The target is a DUF306 domain-containing protein from Bacteroidota.

Target sequence: MKQRNNYLLLVLTIILFASCTNKETRTIAGNWEVLTVNDLSSFEYPADFFINLETMKIVGFSGCNRFFGSIKTLDNSLVFDKMGGTRKACPDMTSENLFLMAMQEVKSFSFNNENLQLLNENNEVLITLKSIAEEEEEE

Starting binder sequence: NEDEDETEEERYERRRKYYRRYNKAFNDLVLEIMEDEDEKPDESDEEFAKRVLKEARKYEKKYGVPLGSEFRFLVGNFRKNYDVSELEKELLQ

Computed backbone of the complex, before any changes:
Amino acid sequence: MKQRNNYLLLVLTIILFASCTNKETRTIAGNWEVLTVNDLSSFEYPADFFINLETMKIVGFSGCNRFFGSIKTLDNSLVFDKMGGTRKACPDMTSENLFLMAMQEVKSFSFNNENLQLLNENNEVLITLKSIAEEEEEE
Amino acid sequence: NEDEDETEEERYERRRKYYRRYNKAFNDLVLEIMEDEDEKPDESDEEFAKRVLKEARKYEKKYGVPLGSEFRFLVGNFRKNYDVSELEKELLQ
Repeated sequence: MKQRNNYLLLVLTIILFASCTNKETRTIAGNWEVLTVNDLSSFEYPADFFINLETMKIVGFSGCNRFFGSIKTLDNSLVFDKMGGTRKACPDMTSENLFLMAMQEVKSFSFNNENLQLLNENNEVLITLKSIAEEEEEE
Repeated sequence: NEDEDETEEERYERRRKYYRRYNKAFNDLVLEIMEDEDEKPDESDEEFAKRVLKEARKYEKKYGVPLGSEFRFLVGNFRKNYDVSELEKELLQ
């Protein structure tokens, strides 16, 4: 019987790889700028948001207003809930309304090259995003 | 004379930097409110509203941006039946 030594080494190796991959795995954490919402790809004021996976919170800008909420995620599942925000009126609310409606339908995510895709329950792309670097060190 | 010394591109960059500070100030404030809410389940509506006021002033000072317009919406999202009118007056003073 190939012994417990093989299993012990394999288990140790898996633990080490899991630890190392945290630095290299793609994550939904961080800052994101909206590229598309459904078929819409031209925005005067693109939405953007920050995901904090330590607290499971999202905060951002939806095109006119600020929004915030909670995240539930496991593997590639993703649901936003307890959403709140400001209620300013802007001259054109169309992009914000489409974005917020799409956010309510998100059930999972995937990565396409460098972009993040948020998907509905049928695995159709609702929102595409690009990562934005953390900028303001100087302040 | 200051408007004449500032190009259109410089004005755009100044406004962009301001909005970036504002966004970061609001995001930090809301993240802290949400985190503390999970840790303080027995906090009364008035205690919560006073904490939001204190934290809004902290982040206003830290980032140099006004957050007073957000106060009513922030309290209302977490304490829907609480009337913030008196505390809101304190913030605007």

All structures and binding changes here are computed predictions, and none has been checked by measurement.

## Trial 1: positions 73 and 74

What do the binder swaps p.Phe73Met and p.Leu74Tyr do? The pair is predicted to bind far more weakly than the starting design, which remains the parent (the best design so far). In the parent's third helix, Phe73 rests on target loop residues Thr86 and Arg87, and Leu74 on target Phe68. The variant cannot be placed reliably, but a flexible methionine and a bulky tyrosine may fit these surfaces poorly.

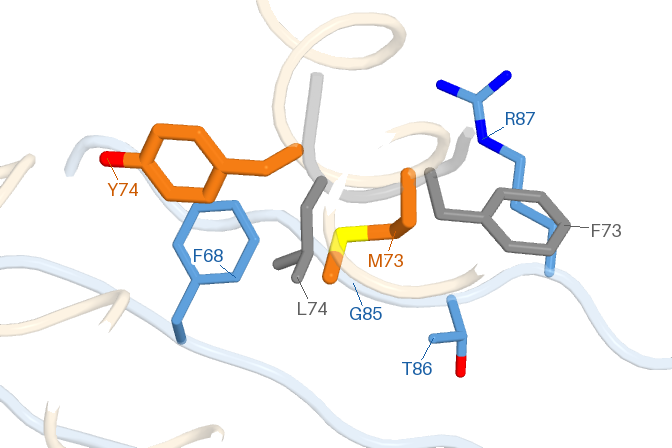
The swaps p.Phe73Met and p.Leu74Tyr near target Phe68, Thr86 and Arg87, with old side chains gray, new ones orange and target residues blue. These views use one predicted model apiece and draw its polar contacts as dashes; only those that persist from model to model count as bonds in the text.

## Trial 2: positions 24 and 27

How do p.Lys24Arg and p.Asn27Gly fare? The calculation disfavors them. Both lie in the binder's first helix, where Lys24 has no steady partner and Asn27 leans on target Val59. No dependable pose emerges. Glycine removes that side chain and tends to loosen helices, making it the likelier cause.

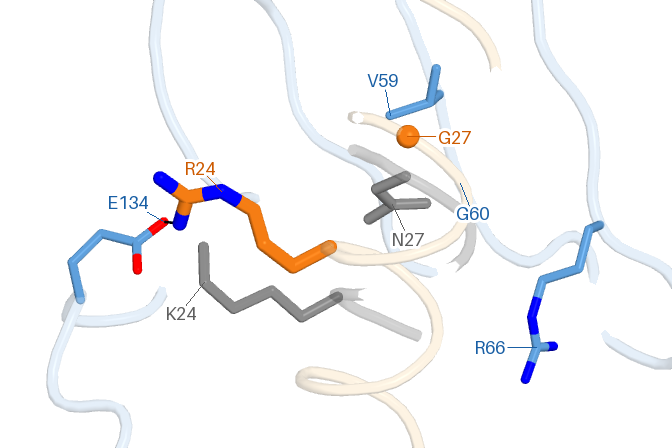
The swaps p.Lys24Arg and p.Asn27Gly near target Val59, Arg66 and Glu134.

## Trial 3: positions 31 and 73

What follows from p.Leu31Asn with p.Phe73Leu? Predicted binding drops sharply. Binder Leu31 normally covers target Phe50, Lys57 and Val59, a largely nonpolar patch that polar asparagine would probably suit badly. The ring against target Thr86 and Arg87 also goes, and with the pose uncertain, the two effects cannot be separated.

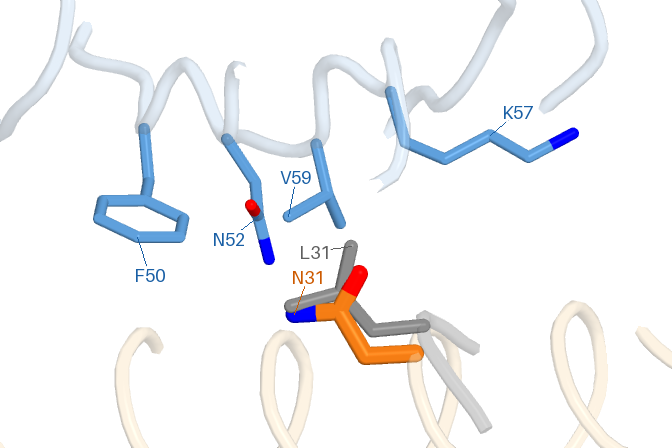
The swap p.Leu31Asn near target Phe50, Lys57 and Val59.

## Trial 4: positions 16 and 73

What about p.Arg16Ala with p.Phe73Asp? This design is predicted to bind more tightly and becomes the parent. Binder position 16 has no lasting target contact before or after. Asp73 keeps the packing on target Thr86 and Arg87 and adds a hydrogen bond to the Arg87 backbone. A short carboxylate is a good acceptor for backbone amides, which plausibly explains the gain, though neither swap is tested alone.

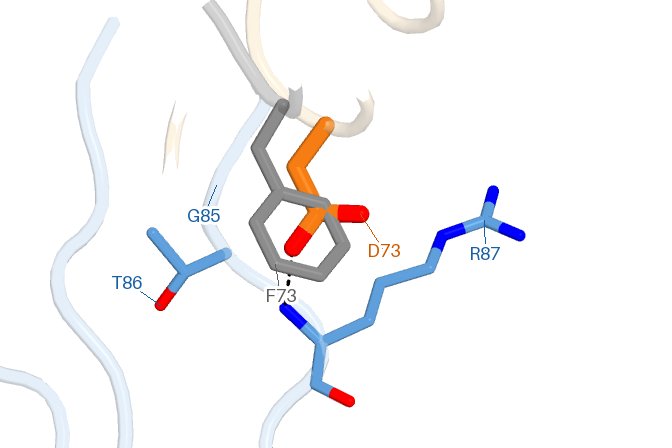
The swap p.Phe73Asp beside target Gly85, Thr86 and Arg87.

## Trial 5: positions 31, 34 and 73

What happens with p.Leu31Glu, p.Met34Glu and p.Asp73Glu? They are predicted to diminish binding greatly, so the parent stays. Its Leu31 lies on target Lys57 and Val59, and its Met34 on Lys57, Phe68 and Gly69. The variant's position is unresolved, but burying charges there is probably costly even with a lysine nearby. The longer Glu73 might also overshoot the target's Arg87 backbone.

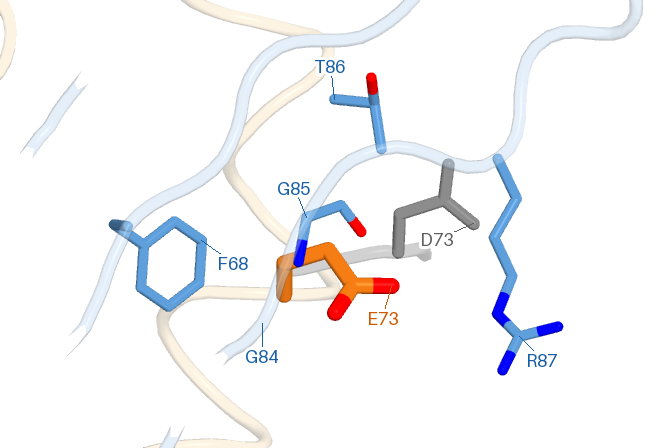
The swap p.Asp73Glu near target Gly85, Thr86 and Arg87.

## Trial 6: positions 27, 30, 35 and 77

How does the binder respond to p.Asn27Ser, p.Val30Ala, p.Glu35Lys and p.Asn77Lys? The calculation strongly disfavors the set. In the parent, Asn27 hydrogen-bonds to target Arg66, Val30 sits on Val59 and Phe68, Glu35 meets Thr55, and Asn77 bonds to the Gly85 backbone. No trustworthy pose results. Smaller side chains may leave gaps, while the lysines bring positive charge toward a face already rich in it.

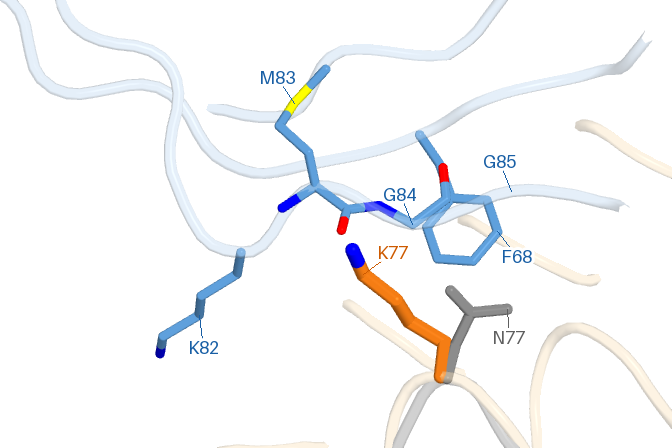
The swap p.Asn77Lys, laid onto the parent's pose, near target Phe68, Lys82 and Gly85.

## Trial 7: positions 38, 47 and 70

What comes of p.Asp38Glu, p.Glu47Lys and p.Glu70Asp? They are predicted to boost binding, and all three are carried forward. Binder Glu38 keeps the salt bridge to target Lys57, while position 47, in the second helix, stays out of contact. Asp70 gives up a salt bridge to target Lys88, now only grazing it and Thr86, and binder Glu35 leaves target Thr55. These contacts do not explain the gain.

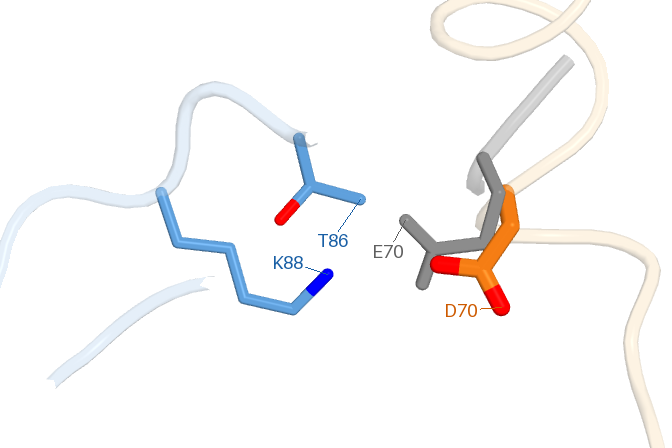
The swap p.Glu70Asp near target Thr86 and Lys88.

## Trial 8: positions 26 and 76

What is the effect of p.Phe26Leu with p.Gly76Arg? The variant is predicted to bind much more weakly. Binder Phe26 spans target Arg66, Phe68 and Thr86, whereas leucine reaches only Arg66. Arg76 puts a positive charge near target Arg87, where glycine made no contact. Binder Leu31 gains target Phe50, but Asn77 loses target Gly84. Repulsion, perhaps with the reduced packing, could account for the decline.

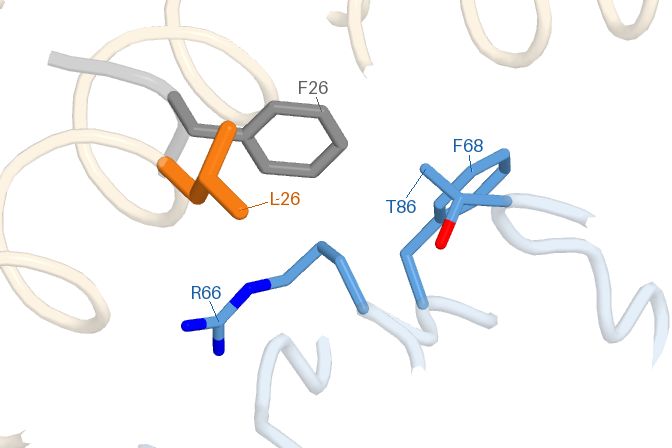
The swap p.Phe26Leu near target Arg66, Phe68 and Thr86.

## Trial 9: positions 22 and 27

Where do p.Tyr22Asn and p.Asn27Arg lead? Computed binding falls steeply. Binder Tyr22 only brushes target Arg66, but Asn27 hydrogen-bonds to it and touches Val59. The variant finds no convincing placement, possibly because arginine replaces a hydrogen-bond acceptor with a long side chain that repels Arg66.

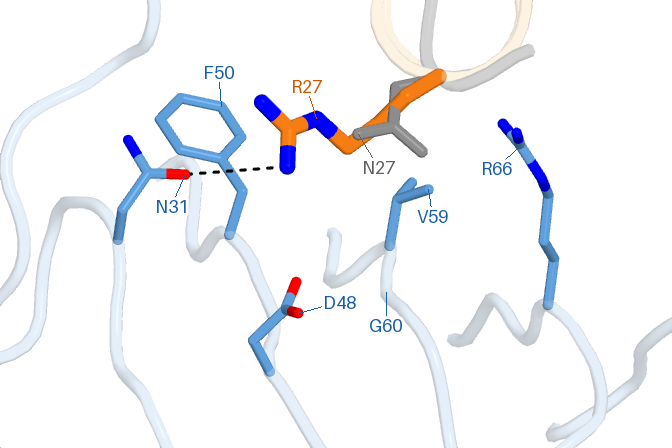
The swap p.Asn27Arg near target Asp48, Val59 and Arg66.

## Trial 10: positions 30 and 67

How do p.Val30Ile and p.Leu67Ala compare with the parent? They are heavily disfavored by the calculation. Binder Val30 nestles against target Val59 and Phe68, while Leu67, in a binder loop, has no steady target contact. With no reliable pose, the cause is unclear. Isoleucine adds just one carbon, and trimming Leu67 might unsettle the binder's own fold.

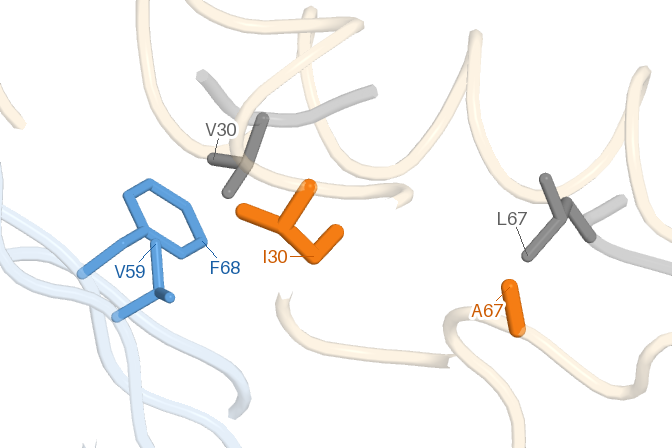
The swaps p.Val30Ile and p.Leu67Ala, with target Val59 and Phe68.

## Trial 11: positions 24 and 34

What do p.Lys24Ser and p.Met34Ile bring? They are predicted to diminish binding substantially. Binder Ser24 loses the lysine's faint contact with target Glu135 and Glu137. Ile34 still meets target Lys57 and Phe68 but misses Gly69, suggesting that methionine's long, unbranched chain reaches where isoleucine cannot.

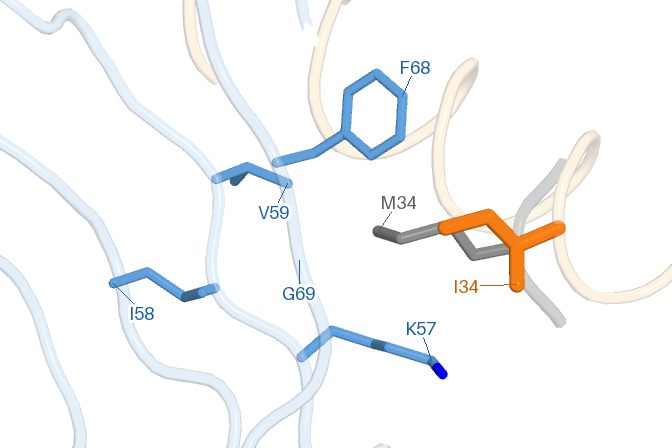
The swap p.Met34Ile near target Lys57, Phe68 and Gly69.

## Trial 12: positions 26 and 73

What results from p.Phe26Tyr and p.Asp73Asn? Binding is predicted to be far weaker. Binder Tyr26 keeps target Arg66 and Thr86 but loses Phe68, as does binder Leu74. Asn73 merely skims the target loop, without the hydrogen bond to the Arg87 backbone. The added hydroxyl and the lost charge may each disturb the fit.

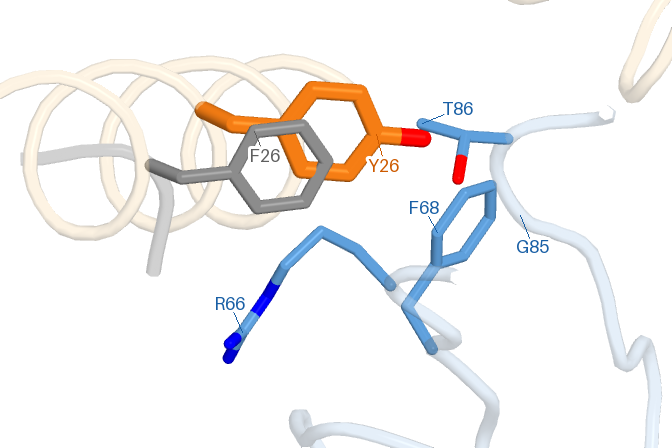
The swap p.Phe26Tyr near target Arg66, Phe68 and Thr86.

## Trial 13: positions 30, 39 and 77

What does the calculation make of p.Val30Ile, p.Glu39Lys and p.Asn77Glu? It strongly disfavors them. The parent's Val30 and Asn77 both touch target Phe68, Asn77 also bonds to the target's Gly85 backbone, and Glu39 has no steady partner. The variant's pose is too uncertain to show which swap matters.

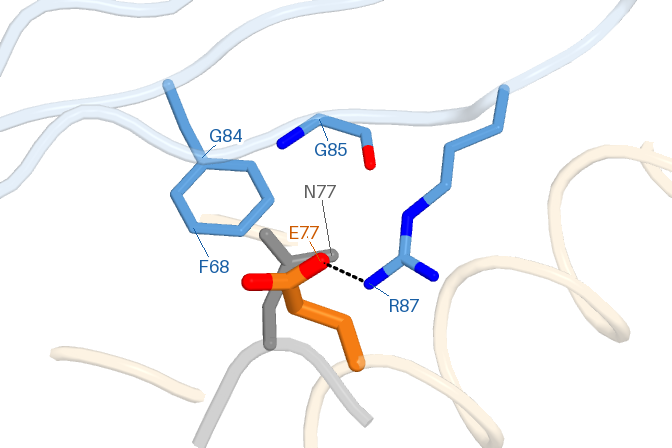
The swap p.Asn77Glu near target Phe68, Gly85 and Arg87.

## Trial 14: positions 24, 26, 31 and 70

How does a binder with p.Lys24His, p.Phe26Asp, p.Leu31Tyr and p.Asp70Gln fare? It is predicted to bind much more weakly. The parent's Lys24 and Asp70 make only glancing contacts, so the central positions are likelier causes. Asp26 could bury a charge near target Phe68, and Tyr31 could crowd Lys57 and Val59, though no firm pose confirms either idea.

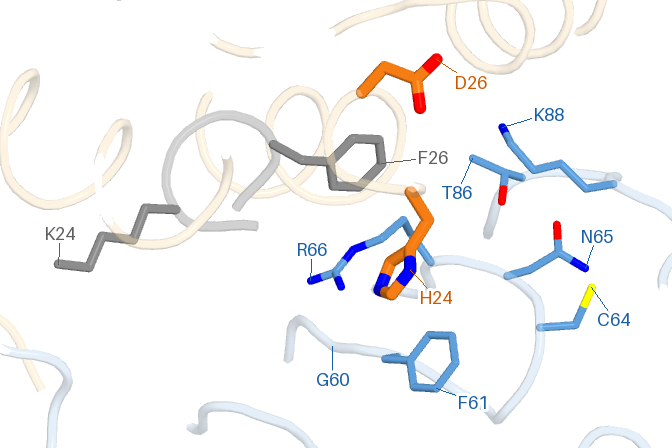
The swaps p.Lys24His and p.Phe26Asp, laid onto the parent's pose, near target Phe61, Arg66 and Thr86.

## Trial 15: positions 23, 31 and 74

What changes with p.Asn23Asp, p.Leu31Ile and p.Leu74Ala? The trio is predicted to diminish binding sharply. Binder Asp23 turns a hydrogen bond with target Arg66 into a salt bridge. However, Ile31 keeps only target Val59, losing Lys57, and Ala74 no longer reaches Phe68. The new ion pair apparently cannot offset the lost packing.

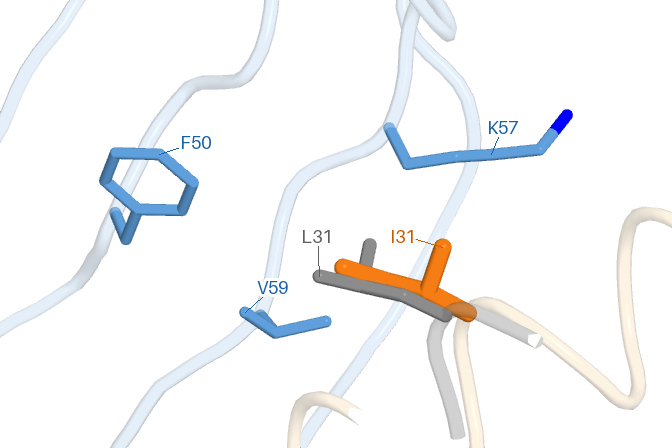
The swap p.Leu31Ile near target Phe50, Lys57 and Val59.

## Trial 16: positions 30 and 73

What about p.Val30Tyr with p.Asp73Met? Predicted binding weakens greatly, and the parent stands. The variant has no credible pose. Tyrosine may be too large for binder Val30's place against target Val59 and Phe68, and methionine cannot replicate Asp73's hydrogen bond to the target's Arg87 backbone.

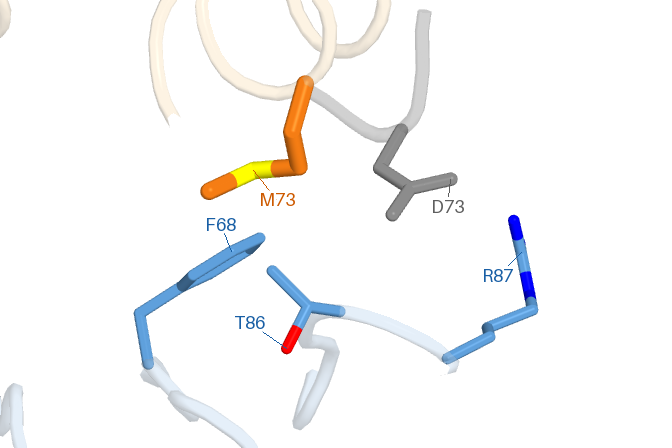
The swap p.Asp73Met near target Phe68, Thr86 and Arg87.

## Trial 17: positions 19, 26, 30 and 77

What do p.Tyr19Trp, p.Phe26Asn, p.Val30Ile and p.Asn77Glu do together? The design is predicted to bind more tightly and becomes the parent. The pose shifts, and binder Trp19 reaches target Phe61, where tyrosine had no steady contact. Asn26 retains only target Arg66, while Ile30 adds Arg66 to Val59 and Phe68. Glu77 keeps target Phe68 and trades the Gly85 backbone bond for a salt bridge with Arg87.

Elsewhere, binder Arg20 pairs with target Glu135, Asn23 bonds to target Asp48, and Leu31 regains target Phe50. The binder loses Asp73's backbone bond, Leu74's contact with target Phe68 and Asn23's packing on target Arg66.

Ile30 and Glu77 also appear in trial 13, so their value seems to depend on context. Perhaps the smaller Asn26 makes room for isoleucine and the new pose.

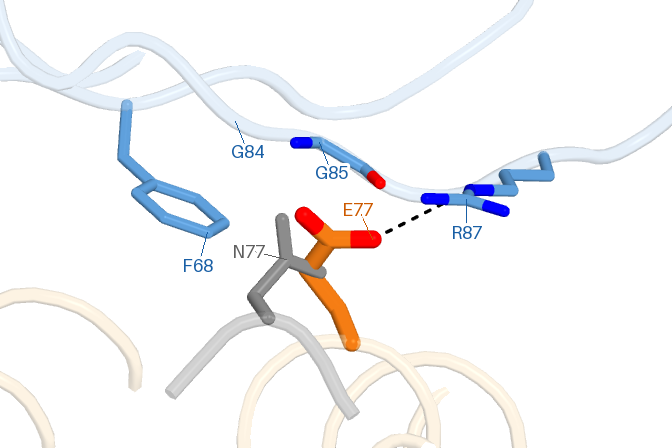
The swap p.Asn77Glu beside target Phe68, Gly85 and Arg87.

## Trial 18: positions 33 and 36

What is the effect of p.Ile33Ala and p.Asp36Phe? The calculation favors them, and both are kept. Neither first-helix position touches the target steadily before or after, so the contacts offer no explanation. An effect on the binder's own structure is possible.

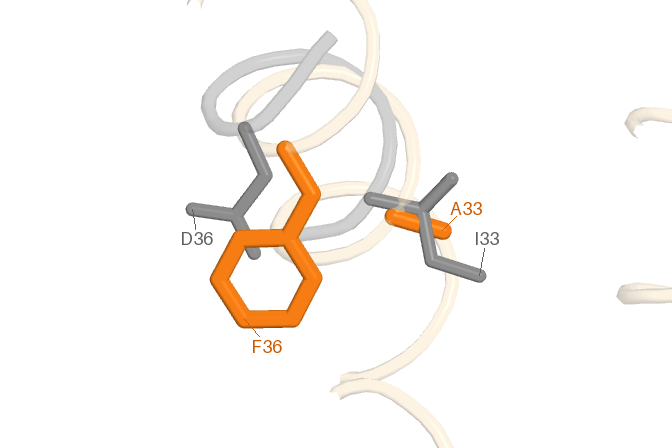
The swaps p.Ile33Ala and p.Asp36Phe, with no target residue close enough to be drawn.

## What this target wants

The design from trial 18 is the best overall. Its interface is modelled with confidence, and it is predicted to bind far more tightly than the starting design.

Final binder sequence: NEDEDETEEERYERRAKYWRRYNKANNDLILEAMEFEEEKPDESDEKFAKRVLKEARKYEKKYGVPLGSDFRDLVGEFRKNYDVSELEKELLQ

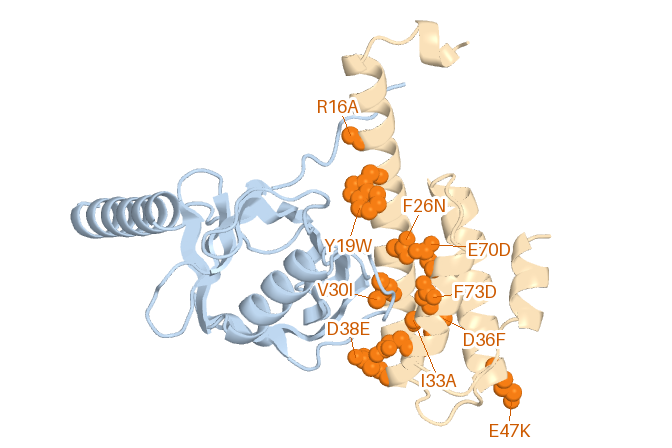
The whole final complex, with the target pale blue, the binder pale orange and side chains that differ from the start as orange spheres.

The predictions favor a nonpolar center, with binder Ile30, Leu31, Met34 and Phe78 covering the target strands around Phe50, Val59 and Phe68. Binder Trp19 extends this cover to target Phe61.

Around that center, they favor polar and acidic side chains. Binder Asn23 bonds to target Asp48 and Arg66, while Asn26 and Asn27 rest on Arg66 and Val59, respectively. Binder Glu38 and Glu77 pair with target Lys57 and Arg87, and the short Asp73 sits on Thr86.

Designs that replace binder Asn27, Leu31 or Met34, put alanine or tyrosine at position 30, or exchange Asp73 are all disfavored. Added positive charge near target Arg66 or Arg87 also looks best avoided, although the final binder's Lys80 lies close to Arg87. Every trial combines swaps, so these preferences are inferences that may change with the pose.